# Changing a minibinder against a putative NUDIX hydrolase

The binder covers a patch where hydrophobic strand residues lie among polar loops, with a helix along one side. The target is a putative NUDIX hydrolase from Nitrososphaeria, and the binder has 67 residues.

Target sequence: MKDKDHQLQPLNRVTAICNNSHNEILFLRIQEPEKRETLCLPGDLVRYGELIEETLRQSILRQTTLCVEPIDILGIYSNFDSLNGTHIIESVFVCIITNYPEKGLQLGSNQYVWMNREQIDENMTGINVFKIVKDYYSWRNQKSTYWNTKI

Starting binder: MTPEEQFLEGSMHTLGFTAEERAAQRAEARRTGEPLSDVILRHGEAEGKHVVNLRRIFREKAEAAAQ

In silico complex, binder last:
Amino acid sequence: MKDKDHQLQPLNRVTAICNNSHNEILFLRIQEPEKRETLCLPGDLVRYGELIEETLRQSILRQTTLCVEPIDILGIYSNFDSLNGTHIIESVFVCIITNYPEKGLQLGSNQYVWMNREQIDENMTGINVFKIVKDYYSWRNQKSTYWNTKI
Amino acid sequence: MTPEEQFLEGSMHTLGFTAEERAAQRAEARRTGEPLSDVILRHGEAEGKHVVNLRRIFREKAEAAAQ
């Protein structure tokens, strides 16, 4: 028996869909040298001992200065990259921004972008994020979900 | 708008209520004295919208405010 087999566990991520009154989704821009700009959803790896909503609130505040409130869970996604052996379980929440500045966002407009449905492209987001976005728009057909992490 | 007002407005928008419907719900709450959160949930249920988690969140916020 190898100790590695006892230590292999999926990483846990928590991620937000933040919507606005124009039916746009907030993305973060990821700049990498010599690569296309990639769009990702705000989120982070869950910190040990925290409720996943708390990790989400704190991480988005740090990343964007925005305060968000999760109001629903979209779904749980499990992705395994066989090339590097990385397994990520990702909990995706639908969130409302509660401190939207009256004069608009002043934070690095190059770091954040609002994208409507027609602007969002798999080449920009990659396949996993694009699937989440497609599921979000399908979710608006009122499928029920249950979420309660409070002890 | 206050954070609470933004939260309630955002909740109505996310449930898919139009600007006219949201204004009507705000007016109903003022006219009846009912909390806007209750008005939102009632209209959401009546239209078959997904409100189970939002109901819990509204309840938890109300309980926290009472303590």

Every structure and binding outcome here is a computer prediction, not a measurement.

At the start, the binder's first helix places Q6 against target T98 to Y100, F7 against I71 and I96, and H13 against N20 and S21. Its fourth helix also covers target I71, with polar contacts to E69 and D72. Each candidate is built on, and compared with, the best design so far, called the template.

## H to Y at position 50, N to M at position 53, E to F at position 60

For this trio, predicted binding worsens sharply. In the template, loop residue H50 and fourth-helix N53 hydrogen bond to target D72, while E60 has no regular partner. Larger, greasier side chains may suit that acidic spot poorly, but the candidate has no reliable pose to show it.

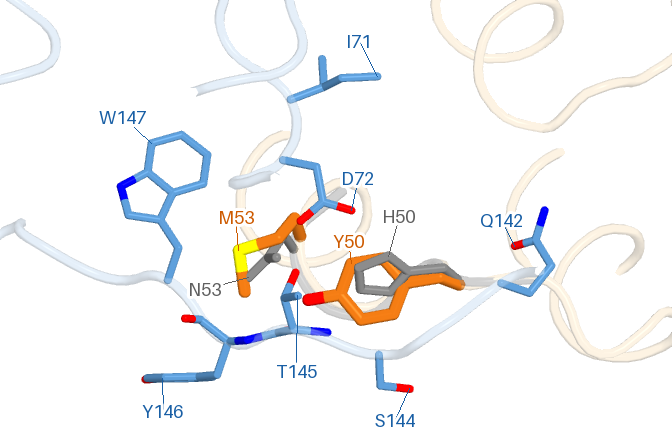
H to Y at position 50 and N to M at position 53, overlaid on the template pose near target I71 and D72, with old side chains gray, new ones orange and target residues blue. In every panel, a dashed line is a polar contact in that particular model; some don't hold up in repeat predictions, and the text doesn't count them.

## F to H at position 7, L to P at position 15

Taken together, these changes appear to strongly disfavor predicted binding. F7 packs against target E69, I71, I96 and T98, whereas L15 makes no lasting contact. Histidine is more polar and proline can disrupt the first helix, so either could explain why no dependable pose emerges.

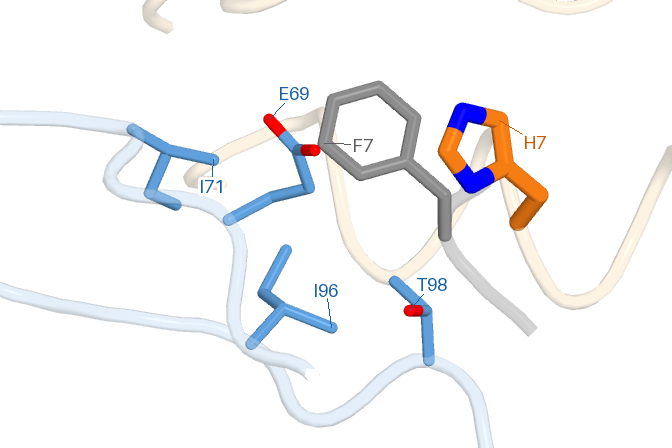
F to H at position 7, overlaid on the template pose beside target E69, I71, I96 and T98.

## N to Y at position 53

The predicted effect of this change on binding is negative. N53 rests against target D72 and hydrogen bonds to it. The candidate's placement is uncertain, but a tyrosine ring may be too bulky here.

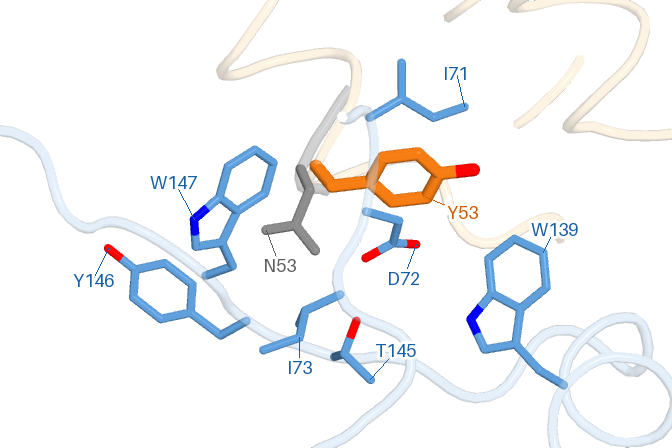
N to Y at position 53, overlaid on the template pose near target I71, D72 and W139.

## Q to N at position 6, L to F at position 15, L to I at position 54

This set seems to hurt modelled binding. Q6 reaches the backbone of target Y100, L54 covers target I71, and L15 has no consistent partner. Shortening the amide or reshaping the leucine could spoil the fit, though no trustworthy pose confirms either.

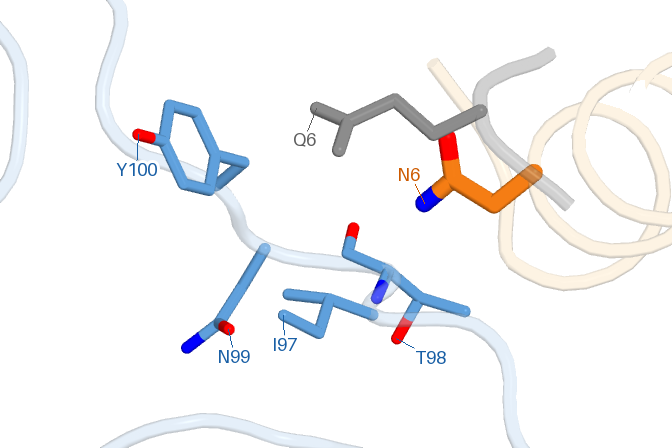
Q to N at position 6, overlaid on the template pose beside target I97 to Y100.

## H to W at position 13, E to R at position 60

Predicted target engagement improves greatly, and this candidate becomes the template. H13 lies against target N20 and S21, bonding to the N20 backbone. W13 spreads across N19 to S21, hydrogen bonds to N19, and bonds through its own backbone to target R140. Binder H50 also gains a bond to the target W139 backbone.

The broader ring plausibly covers this polar loop better. Position 60 makes no stable contact either way, but its contribution cannot be separated.

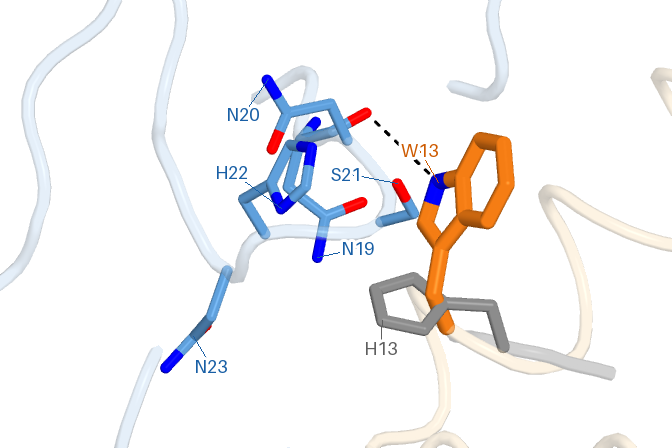
H to W at position 13 beside target N19 to N23.

## N to S at position 53

With serine here, predicted binding holds, and the template stays. The hydrogen bond to target D72 gives way to packing on I71, and the pose shifts, bringing binder P3 and F7 onto target Y100. The D72 bond therefore looks dispensable.

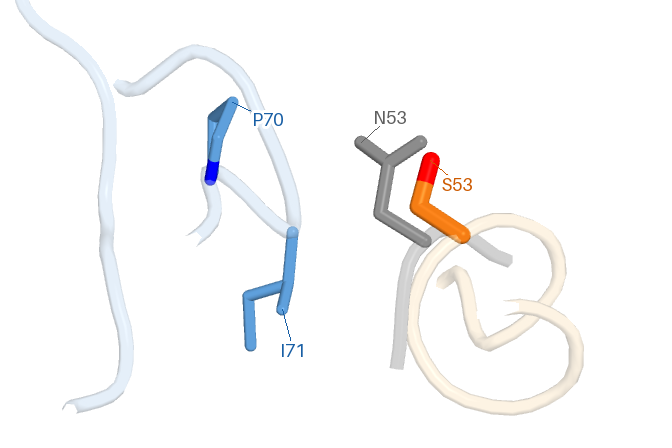
N to S at position 53 near target P70 and I71, with the old binder overlaid on the new pose.

## E to D at position 47, K to L at position 49, I to K at position 57

Together, these appear to disfavor modelled binding heavily. Position 47, in the third helix, loses its backbone bond to target Q142, and loop position 49 goes from grazing target R140 and Q142 to grazing I71. Where I57 covers target I71, lysine finds no partner, and the pose shifts. Lost hydrophobic cover is one plausible cause.

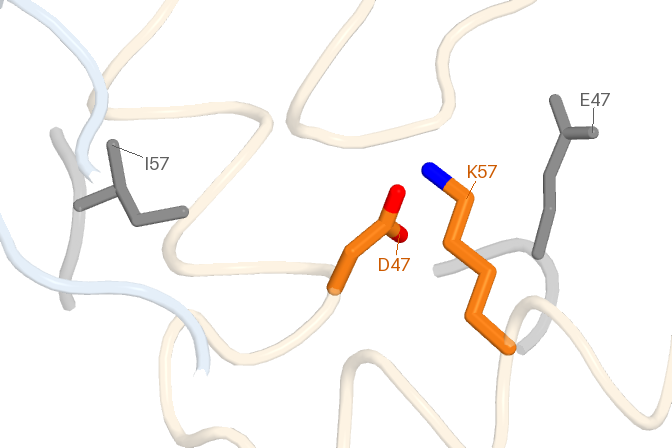
I to K at position 57 and E to D at position 47, with the old binder overlaid on the new pose and no target residue close enough to draw.

## H to N at position 50

The predicted effect on binding is positive, so N50 joins the template. H50 packs against target W139 and bonds to the W139 and K143 backbones, whereas N50 only brushes I71 and D72. The binder shifts: P3 settles onto target Y100 and E102, F7 reaches Y100, and Q6 leaves T98 and N99. The smaller residue may permit a better overall seating, although serine at position 53 produces a similar shift without a gain.

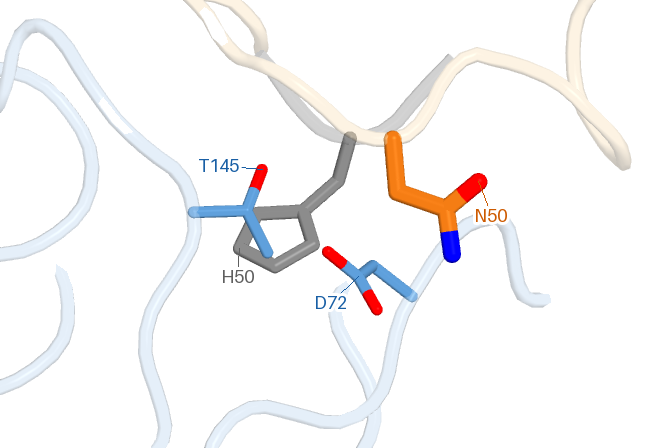
H to N at position 50 near target D72 and T145, with the old binder overlaid on the new pose.

## Q to M at position 25

This change seems to hurt predicted binding. Neither side chain, in the second helix, holds a target contact. Binder Q6 gains packing on target S21 and N50 bonds to D72, so the contacts do not explain the decline.

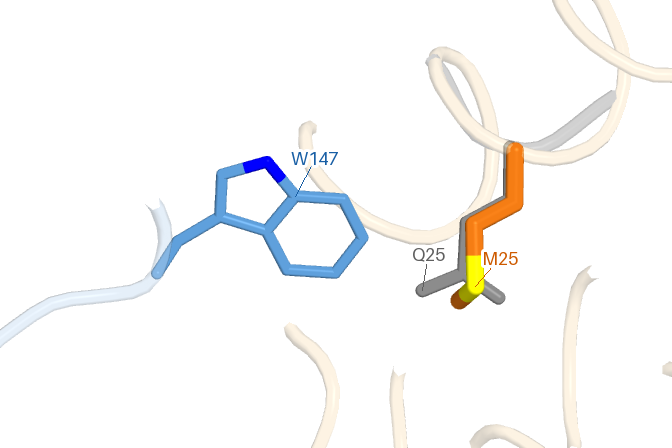
Q to M at position 25, shown with target W147.

## S to T at position 11

Modelled engagement is comparable to the template's, which is kept. Both first-helix residues merely skim target I96. Binder G10 and T14 gain hydrogen bonds to target N19 without an evident benefit.

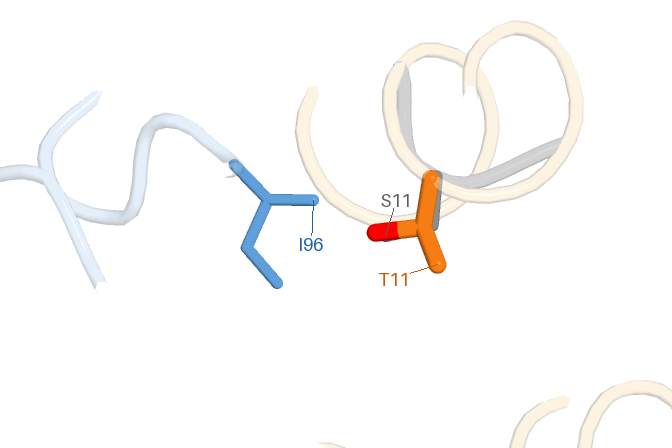
S to T at position 11 beside target I96.

## N to P at position 53, K to R at position 61

For this pair, predicted binding worsens greatly. Proline keeps the packing on target I71 but loses asparagine's bond to its backbone, while R61 bonds to the target T98 backbone as K61 does. Elsewhere, W13 leaves target S21 for N19 and R140, and K49 loses its bond to the R140 backbone. These indirect losses may matter.

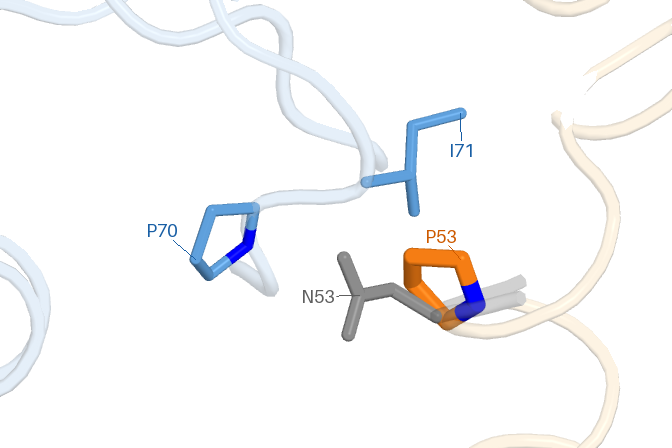
N to P at position 53 beside target P70 and I71.

## E to Q at position 9, W to F at position 13

Taken together, these appear neutral for predicted binding, and neither is kept. Q9 rests on target S21 just as E9 does. F13 lacks tryptophan's bond to the S21 backbone but covers S21, H22 and N23, keeping its own backbone bond to target R140. Aromatic coverage may count for more than the ring's hydrogen bond.

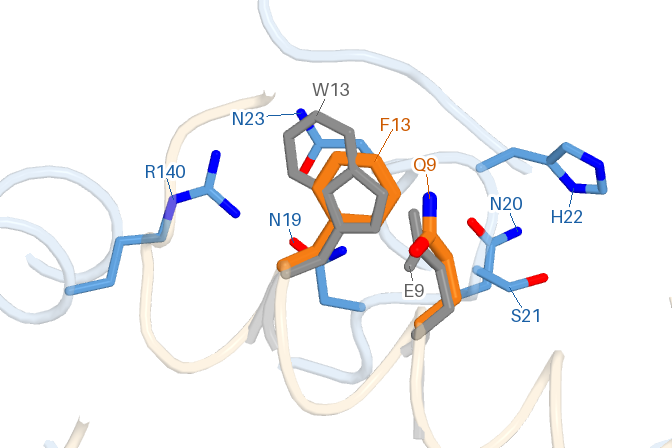
W to F at position 13 and E to Q at position 9, with target N19 to N23 and R140.

## P to Y at position 3, Q to H at position 6, L to E at position 15

The computed effect on binding is strongly negative, with no credible pose. In the template, P3 lies against target Y100 and E102, Q6 packs on Y100 and bonds to the P101 backbone, and L15 grazes target I71 and R140. The new rings may crowd the Y100 loop, or the added charge may be unwelcome.

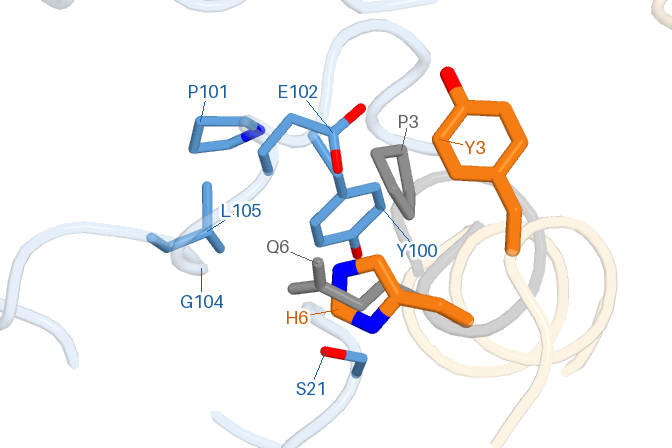
Q to H at position 6 and P to Y at position 3, overlaid on the template pose near target Y100 to E102.

## T to Q at position 14, G to E at position 16

This pair seems to hurt predicted binding badly. Q14 trades threonine's packing on target I96 for contacts with N19 and I71, hydrogen bonding to N19 and Y136. Loop residue E16 forms a salt bridge with target R140, which glycine hardly reaches. But the pose shifts and binder P3 and F7 leave target Y100, a loss that may outweigh the new polar contacts.

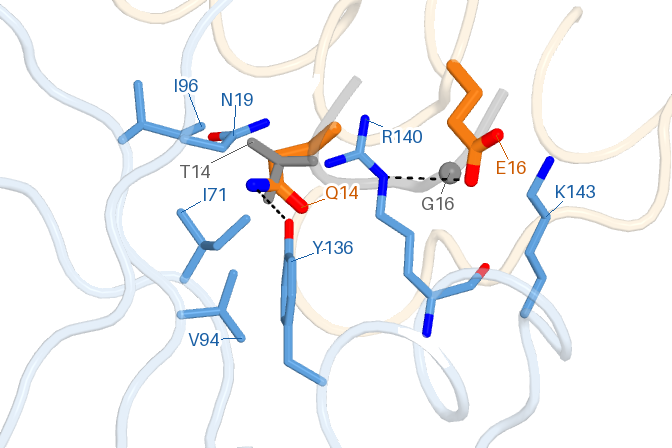
T to Q at position 14 and G to E at position 16, with target N19, I96, Y136 and R140.

## Q to N at position 6, L to R at position 54

Predicted engagement falls far below the template's. N6 gives up glutamine's hold on target Y100 and P101, only brushing S21. R54 loses leucine's packing on target I71, and the binder adopts a different pose. A charged side chain is probably a poor cover for isoleucine, though either change could be responsible.

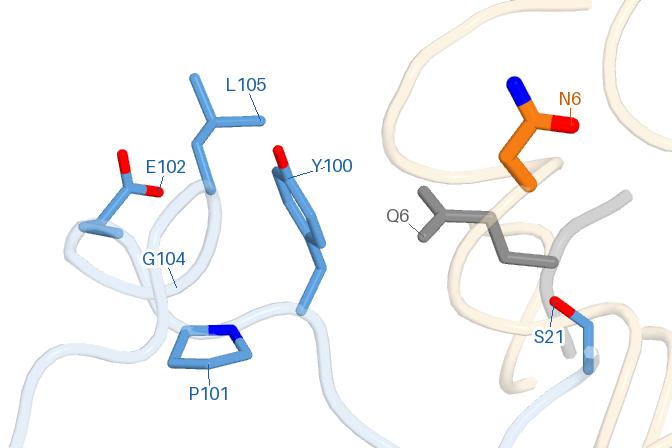
Q to N at position 6 near target S21, Y100 and P101.

## G to A at position 44, N to P at position 53, K to R at position 61

Here predicted binding improves, and all three changes enter the template. P53 again keeps only the packing on target I71, and R61 keeps the bond to the T98 backbone. Binder T14 gains a backbone bond to target Y136.

The same template fares far worse with just the changes at 53 and 61, so A44 makes the difference in this combination. Like glycine, it has no steady partner on the target. Alanine favors helices and may stabilize the third helix, but that is an inference.

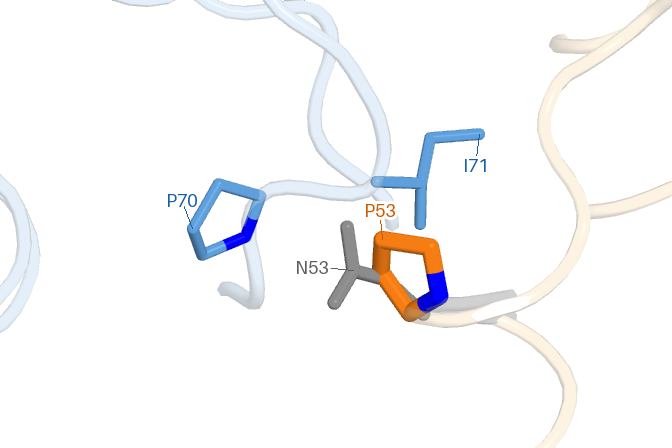
N to P at position 53 beside target P70 and I71.

## Q to E at position 6, L to I at position 15

Together, these appear to strongly disfavor predicted binding. E6 loses glutamine's contacts with target Y100 and P101, bonding through its backbone to S21 instead. Position 15 goes from skimming target I71, W139 and R140 to packing on I96, in a different pose. Glutamate cannot donate glutamine's side-chain hydrogen bond, which may contribute.

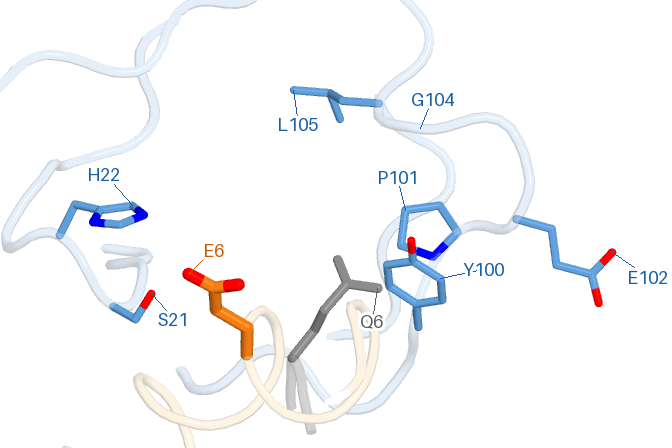
Q to E at position 6 near target S21, Y100 and P101.

## M to E at position 1, G to F at position 10

The expected effect on binding is very negative. E1 loses methionine's faint contact with target E102. G10 only skims target N19 to S21 and Y100, whereas F10 presses against these, I96 and I97. Binder P3 and Q6 lose Y100, suggesting that the ring wedges the first helix away.

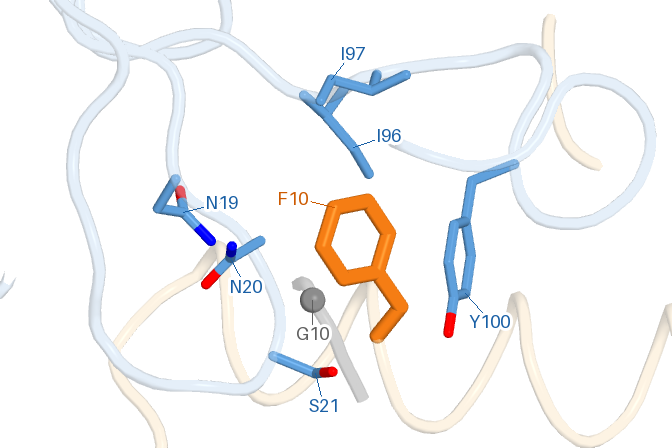
G to F at position 10 among target N19 to S21, I96, I97 and Y100.

## G to N at position 10, L to F at position 54

This pair seems to hurt modelled binding severely. Unlike glycine, N10 hydrogen bonds to target S21 and Y100, and F54 extends leucine's contact with target I71 to I96. However, binder Q6 loses its bond to target P101, and E9 and W13 lose contacts with S21. The added bulk may displace better interactions.

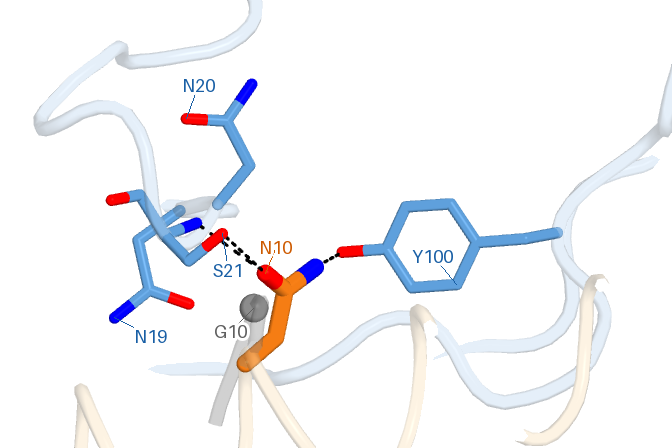
G to N at position 10 beside target N19 to S21 and Y100.

## What this target wants from a binder

The best design carries A44, W13, N50, P53, R60 and R61. It is predicted to bind far better than the start, with a confidently modelled interface.

Final binder: MTPEEQFLEGSMWTLGFTAEERAAQRAEARRTGEPLSDVILRHAEAEGKNVVPLRRIFRRRAEAAAQ

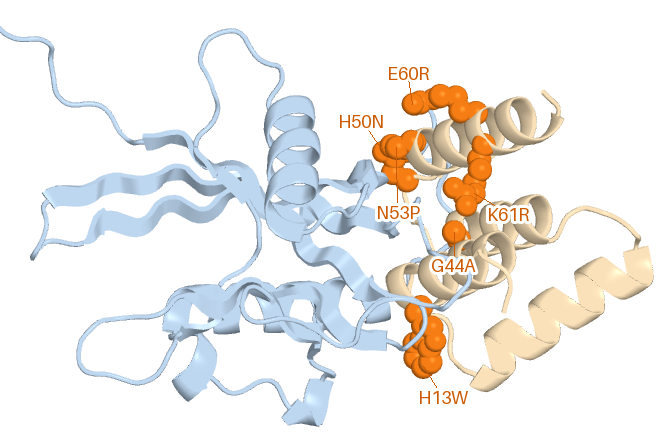
The final complex, with the target pale blue, the binder pale orange and side chains that differ from the start as orange spheres.

The predictions favor a first helix seated close to the target: P3 and Q6 against Y100, hydrophobic F7 over I96, T98 and Y100, an aromatic residue at 13 on the S21 loop, and compact T14 against N19 and I96. Leaving position 10 as glycine appears to make room for that fit.

Along the fourth helix, they favor aliphatic L54 over target I71, I57 over E69 and I96, and a long basic residue at 61 reaching the T98 backbone. In the preceding loop, K49 meets target W139, and asparagine does better than histidine at 50. Position 53 tolerates serine, while proline with R61 is favored only alongside A44.

They argue against bulk at 10 and 53, charge at 54 and 57, and replacing Q6, although most of that evidence comes from combined changes. New contacts tend not to pay off when they pull the first helix away from target Y100 or S21.